# Side-chain swaps in a minibinder against a bacterial DUF3305 domain-containing protein

Target sequence: MKKIELDDFAQQLPDKMPVSVIMEKRPSDNAWVDFTFTAVGVVSGDVSQDGQARKIHQQDGIQQYLYPGLSVQLYVDECESYYHNLMSPKPGCYIVAAEAEDDNEIPKPYLVSLSFDEVHAYLEGDEHVYAVEIPPELYKWTEAFVLTHYVAVKKTKRKLKNWKNQPQENTQ

Starting binder sequence: MSKSRFFLLPPSPQQKKMLVSMANRQLELGDMLAKLYGMSKKELYEFALSMVEEFKERLGEPDEELDELIEKLKKAIEEASQ

A model of the two together, with the target as the first chain:
Amino acid sequence: MKKIELDDFAQQLPDKMPVSVIMEKRPSDNAWVDFTFTAVGVVSGDVSQDGQARKIHQQDGIQQYLYPGLSVQLYVDECESYYHNLMSPKPGCYIVAAEAEDDNEIPKPYLVSLSFDEVHAYLEGDEHVYAVEIPPELYKWTEAFVLTHYVAVKKTKRKLKNWKNQPQENTQ
Amino acid sequence: MSKSRFFLLPPSPQQKKMLVSMANRQLELGDMLAKLYGMSKKELYEFALSMVEEFKERLGEPDEELDELIEKLKKAIEEASQ
């Protein structure tokens, strides 16, 4: 009786995770604008609300709003970009937010990605792109996803080239 | 780096490819990525260099492509220090 292979378990990982974004509105030091805006965090999990942003903090003129109803979608063909992010000096979540018509209104987040390549295209438009620290749950999830599809491709090909140092990885 | 399971796997051609790709991407988009990460280009390239040097040490044998990348990174660090 053979054991269940690790590849079978790893291939059962979800490729989509619900998230919420925390945006911050802060009084500006600049005389030309009243406020500045930034993303301060991403929270994993399903915050079942009416889908509307809600204020979660206010102190000293600083306001923080939770934007629920977003998700991170992983794609197998983006694993190289996920690898770049996870192994970067600051692994993060990239948040694309739509510019508001009113300069005093928080840009509305609508995309959360773990791939810089995916969000790079939005930097040329009127969109705002923010980077925040990746939560540990998303890091581990994305790492498992990349390991699964990176390792699974290696195992299914079997015909590895003459690699310089052939360690005994299959004895893990 | 000790947190990532990638570091626990033996060196492989795919790991080398991804690491080389990452370092070259950082060199190509250095201004943008440094700004996004909130660091200097020098700090960004120093991080990339440490990653490549650690992989080369784990590989345990000569590799011309990695040596060329290391020299490219060292030159970029020197230029960014100005």
């Amino acid at each position: 009786m053979k054991k269940i292979e690790l590849d079978d378990f790893a291939q059962q990982l979800p490729d989509k995770m619900p998230v919420s974004v925390i945006m911050e509105k802060r009084p500006s030091d600049n005389a030309w604008v009243d406020f500045t805006f930034t993303a301060v965090g991403v929270v994993s999990g399903d915050v079942s609300q009416d889908g509307q942003a809600r204020k979660i903090h206010q102190q000293d003129g600083i306001q923080q709003y939770l934007y629920p109803g977003l998700s991170v979608q992983l794609y197998v063909d983006e694993c190289e970009s996920y690898y770049h992010n996870l192994m970067s000096p600051k692994p993060g979540c990239y948040i694309v937010a739509a510019e508001a018509e009113d300069d005093n209104e928080i840009p509305k987040p609508y995309l959360v990605s773990l791939s810089f390549d995916e969000v790079h295209a939005y930097l040329e438009g009127d969109e705002h792109v923010y980077a925040v620290e990746i939560p540990p749950e998303l890091y581990k999830w994305t790492e498992a996803f990349v390991l699964t599809h990176y390792v699974a491709v290696k195992k299914t090909k079997r015909k590895l080239k003459n690699w310089k140092n052939q360690p005994q990885e299959n004895t893990q | 780096m000790s947190k990532s399971r990638f570091f626990l796997l033996p060196p492989s051609p795919q790991q080398k490819k991804m690491l080389v790709s990452m370092a070259n991407r950082q060199l190509e988009l250095g201004d943008m990525l440094a700004k996004l990460y909130g660091m200097s280009k020098k700090e960004l390239y120093e991080f990339a260099l440490s990653m490549v040097e650690e992989f080369k040490e784990r590989l345990g044998e000569p590799d011309e492509e990695l040596d060329e990348l290391i020299e490219k990174l060292k030159k970029a660090i020197e230029e960014a220090s100005q």

All structures and binding outcomes described here are computed predictions, not experimental measurements.

## Round 1: P11Y+L44Y+F47L

In the binder's second helix, Leu44 rests on target Pro89, and Phe47 on Met87, Ser88 and Pro89. Loop residue Pro11 has no stable contact. As modelled, the swaps render the binder far less sticky than the starting design, which remains the current lead.

Tyr11 makes no lasting contact, and Tyr44 and Leu47 reach only Pro89. The pose shifts, and binder Tyr37 loses its hold on target Ser88 to Lys90. A loosened grip on this loop is a plausible cause.

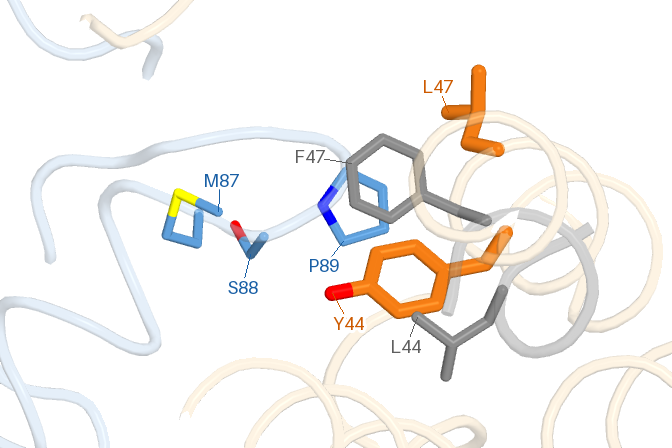
F47L and L44Y beside target Met87, Ser88 and Pro89, with old side chains gray, new ones orange and target residues blue. Throughout, dashed lines are the polar contacts of just the one model drawn; only those that persist from model to model count as bonds in the text.

## Round 2: F6L+M32N+F47I

Binder Phe6, in the N-terminal loop, lies against target Tyr83, Met87, Glu143, Val146 and Leu147. Met32, in the first helix, touches target Phe116, His120 and Leu123, while Phe47 covers Met87 to Pro89. The swaps appear to impair predicted binding severely and are dropped.

No reliable pose emerges. Three largely nonpolar patches change at once, so the loss cannot be assigned to one.

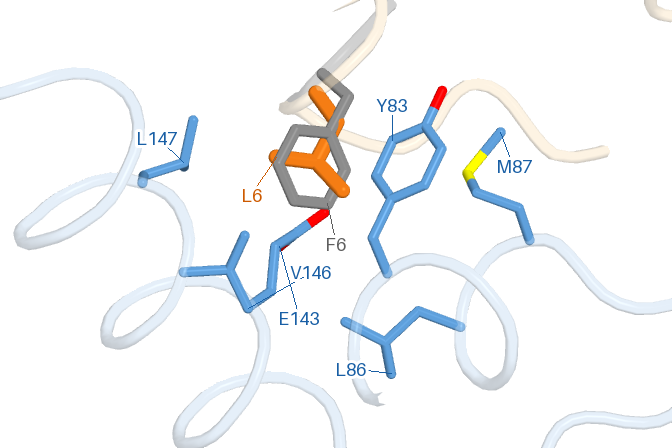
F6L with target Tyr83, Met87, Val146 and Leu147.

## Round 3: S21I

Ser21, in the binder's first helix, hydrogen-bonds to target Glu80 and His84. By the model's reckoning, the S21I variant is a far weaker binder than the current lead, which stays.

The complex cannot be placed with confidence. Isoleucine is bulkier and lacks a hydroxyl, so this site probably needs a small hydrogen-bonding side chain.

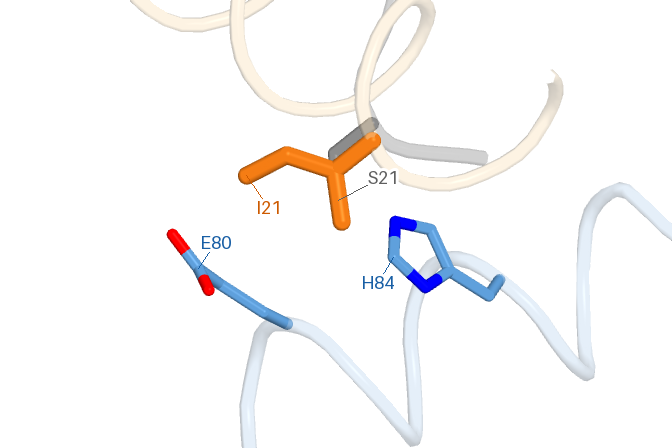
S21I with target Glu80 and His84.

## Round 4: L33V+G38R+D63N

Binder Leu33, in the first helix, rests on target Phe116. In the binder's loops, Gly38 grazes target Lys90 and Asp63 has no regular partner. In the prediction, the swaps make the binder less sticky, and they are set aside.

In a different pose, Arg38 hydrogen-bonds to the backbone of target Lys90 and Pro91, Val33 only brushes His120 and Leu123, and Asn63 stays unengaged. The new bonds may not repay the lost packing on Phe116.

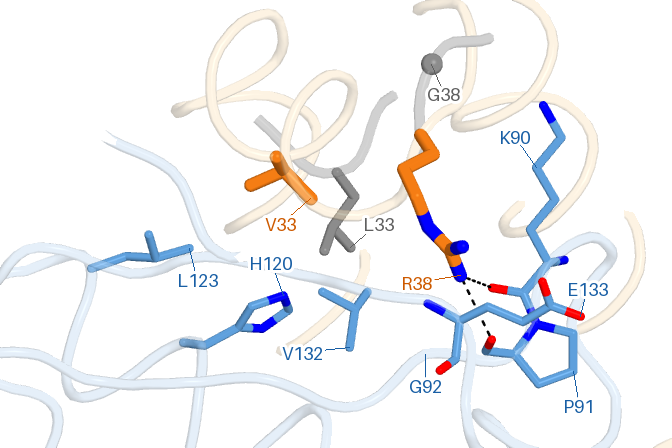
G38R and L33V with target Lys90, Pro91, His120 and Leu123.

## Round 5: F6M+L29F+L59Y

Binder Phe6 occupies the patch around target Tyr83 and Leu147, and first-helix Leu29 touches target Phe116. Leu59, in the second helix, has no stable contact. The swaps appear to improve predicted binding, and this variant becomes the current lead.

Met6 trades target Met87 for Leu86, Phe29 adds His120 to Phe116, and Tyr59 remains unengaged. A flexible chain at 6 or a broader ring at 29 could explain the gain, though neither is tested alone.

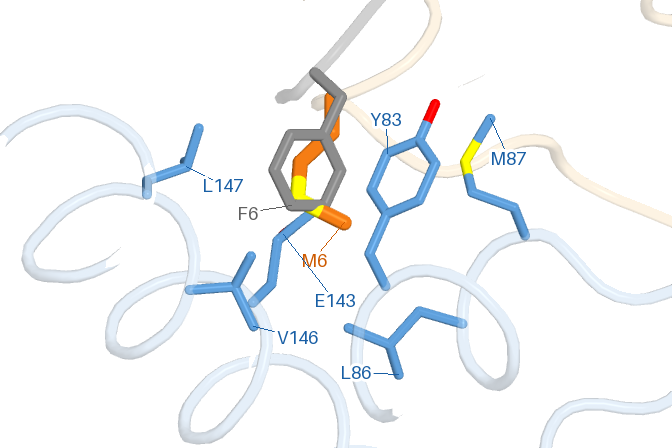
F6M with target Tyr83, Leu86, Met87, Val146 and Leu147.

## Round 6: Q15R+M22F+M32F

In the current lead's first helix, Gln15 skims target Tyr83, Met22 contacts His84 and Met87, and Met32 contacts Phe116 and Glu124. The model rates this variant a weaker binder, so the lead is unchanged.

Arg15 grazes target Val151, Phe22 adds Ser88, and Phe32 exchanges Glu124 for Leu123. Binder Leu36 loses target Phe116, however, and Met39 loses Lys90. The added rings may disturb nearby packing.

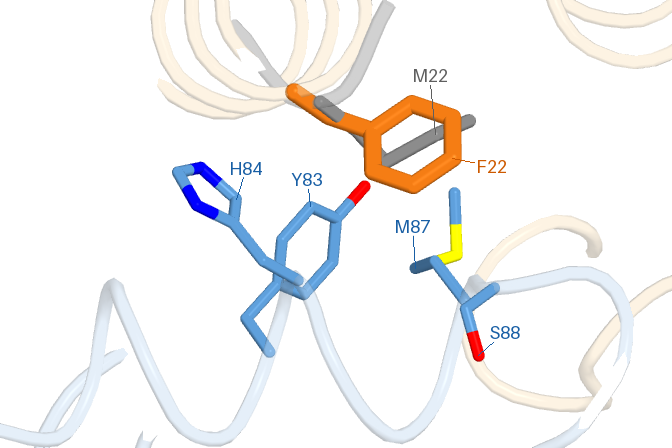
M22F with target Tyr83, His84, Met87 and Ser88.

## Round 7: Q15R+R25F+L36F

Along the binder's first helix, Gln15 skims target Tyr83, Arg25 lies on His84 and forms a salt bridge with Asp117, and Leu36 touches Tyr94, Phe116 and Ala131. The swaps render the modelled binder stickier, and all three enter the current lead.

Phe25 gives up the salt bridge and spans target His84 and Phe116. Phe36 keeps leucine's partners and adds Leu123 and Val129, while Arg15 only brushes Val151. Wider nonpolar coverage is the likely benefit, though the credit cannot be divided.

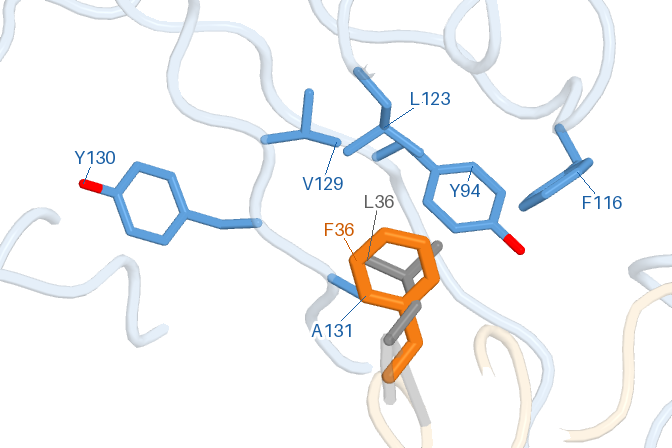
L36F with target Tyr94, Phe116, Leu123, Val129 and Ala131.

## Round 8: F25H+M32L+F36I

Binder Phe25, Met32 and Phe36 all meet target Phe116. Phe25 also touches His84, Met32 touches His120 and Leu123, and Phe36 extends across Tyr94, Leu123, Val129 and Ala131. The swaps appear to have little net effect on predicted binding, and the current lead is kept.

His25 retains the packing and hydrogen-bonds to target Asp117. Leu32 loses His120, and Ile36 keeps only Phe116. The new bond may offset the lost packing, or those outer contacts may be dispensable.

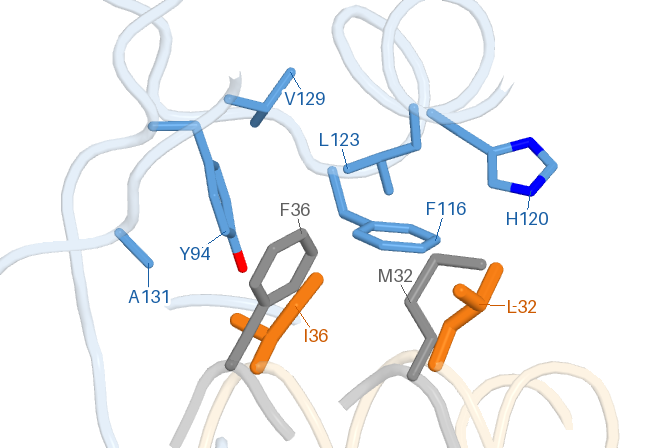
F36I and M32L with target Tyr94, Phe116, His120, Leu123, Val129 and Ala131.

## Round 9: S4E+F7Y+L9F

In the binder's N-terminal loop, Ser4 hydrogen-bonds to target Glu143, Phe7 rests on Met87, and Leu9 lightly touches Leu147 and Val151. By the model's reckoning, this variant binds far more weakly than the current lead, and it is discarded.

The pose changes: Phe9 meets target Glu80 and Tyr150, Tyr7 grazes Tyr150, and Glu4 has no stable partner. Repulsion between Glu4 and target Glu143 may contribute.

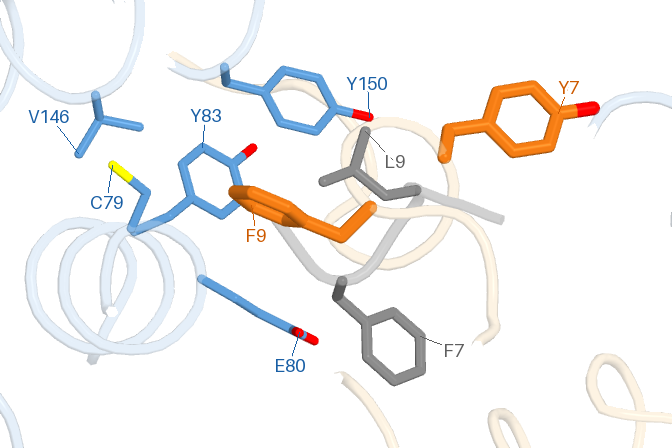
L9F and F7Y near target Glu80, Tyr83 and Tyr150, with the old binder laid onto the new pose.

## Round 10: M1I+F7Y+L44I

Binder Met1, at the N-terminus, brushes target Pro89, Leu44 lies against the same proline, and Phe7 rests on Met87. In the prediction, the swaps leave the binder less sticky, and none is adopted.

Ile1 still grazes Pro89, and Tyr7 adds a hydrogen bond to the Met87 backbone. Ile44 loses its contact, and binder Met6 loses target Val146. These packing losses may outweigh the added bond.

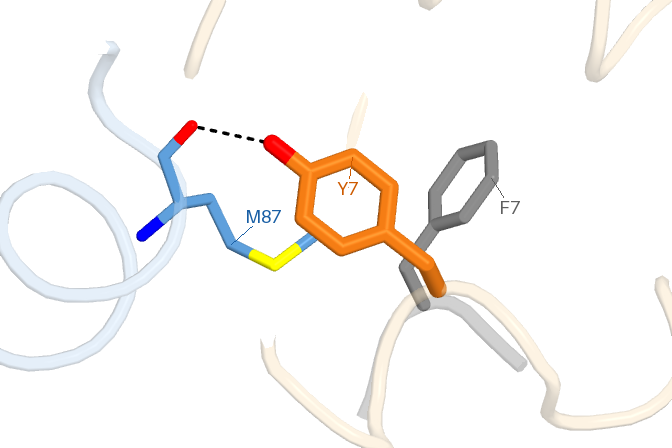
F7Y with target Met87.

## Round 11: M18S

Met18, in the binder's first helix, lies against target Tyr83, Tyr150 and Val151. M18S appears to impair predicted binding greatly, so methionine stays.

The binder adopts another pose, with Ser18 touching only target Glu80. Serine is probably too short and polar to fill the space beside the two tyrosines.

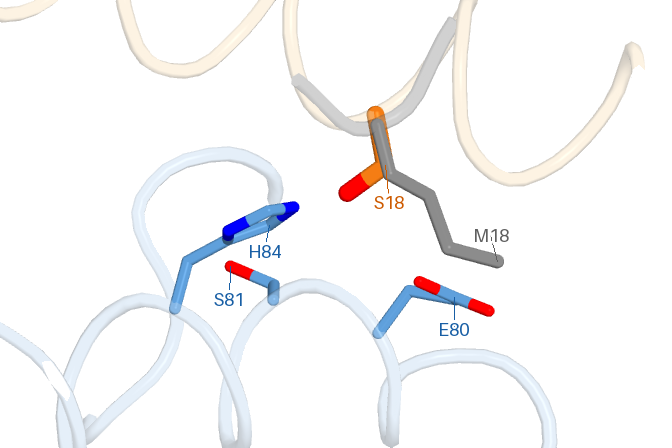
M18S near target Glu80, Ser81 and His84, with the old binder laid onto the new pose.

## Round 12: F36H

Binder Phe36 covers target Tyr94, Phe116, Leu123, Val129 and Ala131. The model judges the F36H variant a far weaker binder than the current lead, which is retained.

In an altered pose, His36 hydrogen-bonds to the target Lys90 backbone and touches Lys90, Ala131 and Val132. Since isoleucine is tolerated here alongside other swaps, histidine's polarity is a likelier problem than its smaller size.

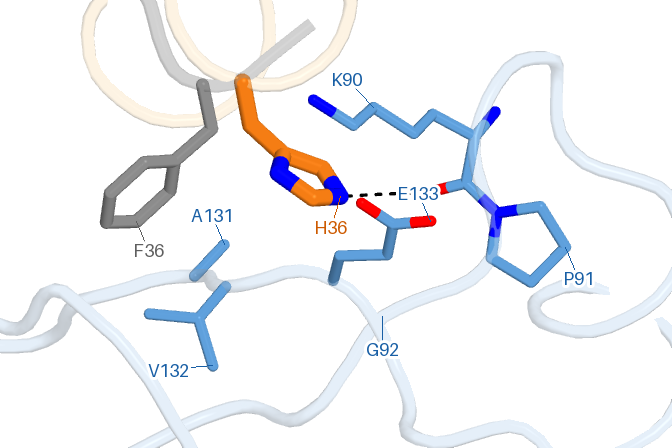
F36H near target Lys90, Ala131 and Val132, with the old binder laid onto the new pose.

## Round 13: S4G

Binder Ser4 hydrogen-bonds to target Glu143. As modelled, S4G renders the binder much less sticky, and serine is kept.

Gly4 forms a backbone hydrogen bond to target Tyr139, while binder Met6 gains one to Glu143 and loses Met87. Removing the hydroxyl and adding flexibility may unsettle the loop.

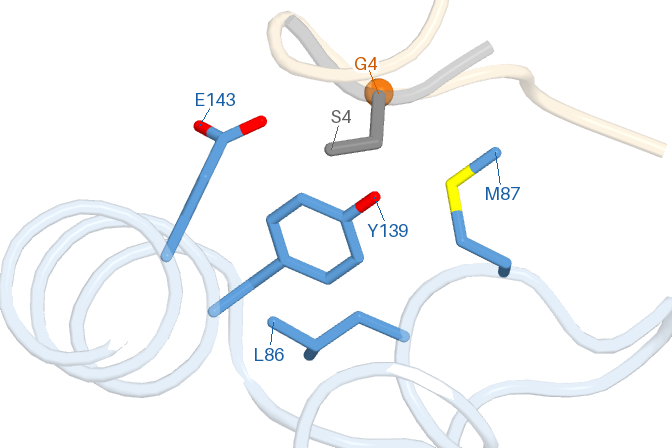
S4G with target Leu86, Met87, Tyr139 and Glu143.

## Round 14: F47L

In the current lead, Phe47 rests on target Ser88 and Pro89. F47L appears to weaken predicted binding sharply and is not carried forward.

The pose changes, and Leu47 holds no stable contact. The ring probably braces this target loop, consistent with the poor predictions in rounds 1 and 2, where it is also replaced.

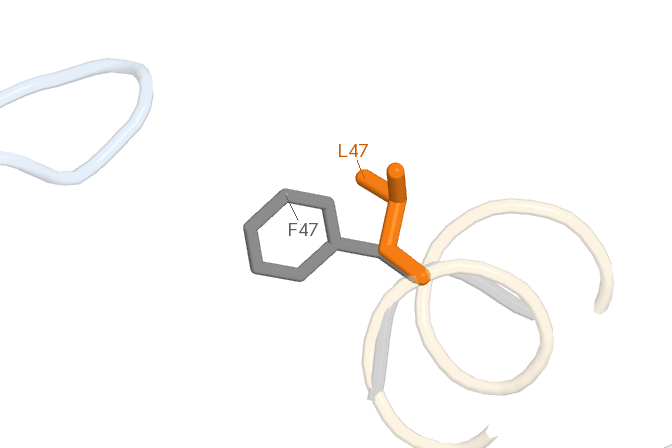
F47L with the old binder laid onto the new pose and no target residue near enough to draw.

## Round 15: M22T

Met22, in the binder's first helix, contacts target Tyr83 and His84. By the model's reckoning, the M22T variant is a stronger binder, and it becomes the current lead.

Thr22 touches only His84, and binder Met51 loses target Met87, so the contacts do not explain the gain. A smaller residue may ease crowding, which would also fit the outcome with Phe22 in round 6.

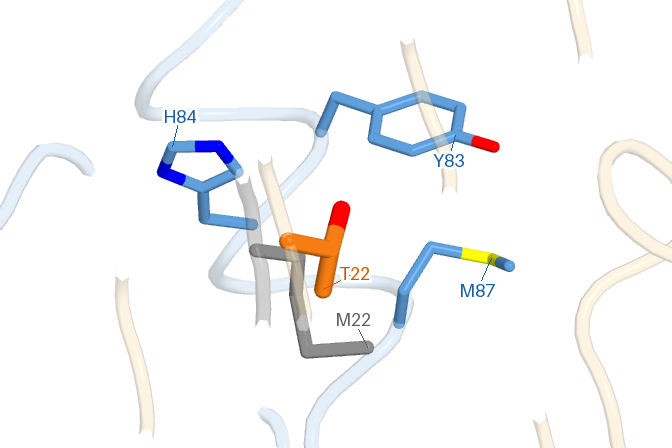
M22T with target Tyr83, His84 and Met87.

## The resulting design

The best design carries F6M+Q15R+M22T+R25F+L29F+L36F+L59Y. It is predicted to bind far better than the starting design, with a confidently modelled interface.

Final binder sequence: MSKSRMFLLPPSPQRKKMLVSTANFQLEFGDMLAKFYGMSKKELYEFALSMVEEFKERYGEPDEELDELIEKLKKAIEEASQ

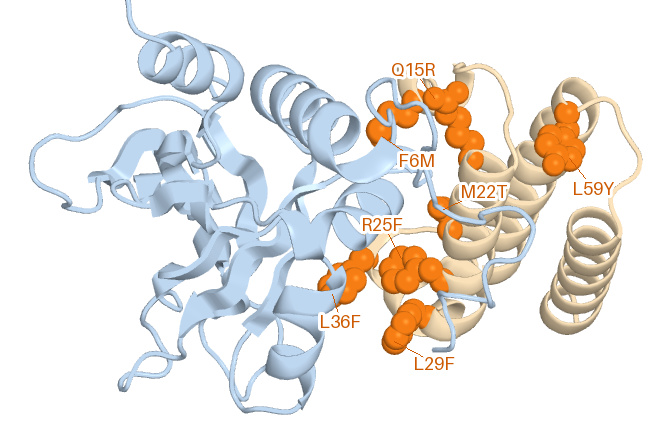
The whole final complex, with the target pale blue, the binder pale orange and side chains that differ from the start as orange spheres.

## What the predictions favor

The predictions favor nonpolar coverage of three target regions. Binder Met6 and Met18 cover the helical patch containing Tyr83, Leu147 and Tyr150. Phe25, Phe29, Met32, Leu33 and Phe36 surround target Phe116, although His25, Leu32 and Ile36 are tolerated together. Tyr37, Met39, Leu44 and Phe47 hold the target loop around Pro89.

Small hydroxyl-bearing residues are preferred at three binder positions: Ser4 facing target Glu143, Ser21 facing Glu80 and His84, and Thr22 beside His84.

Single swaps argue against glycine at 4, serine at 18, isoleucine at 21, histidine at 36 and leucine at 47. Evidence from grouped swaps is less specific, but suggests that an added hydrogen bond is no assurance of better predicted binding when established packing is lost.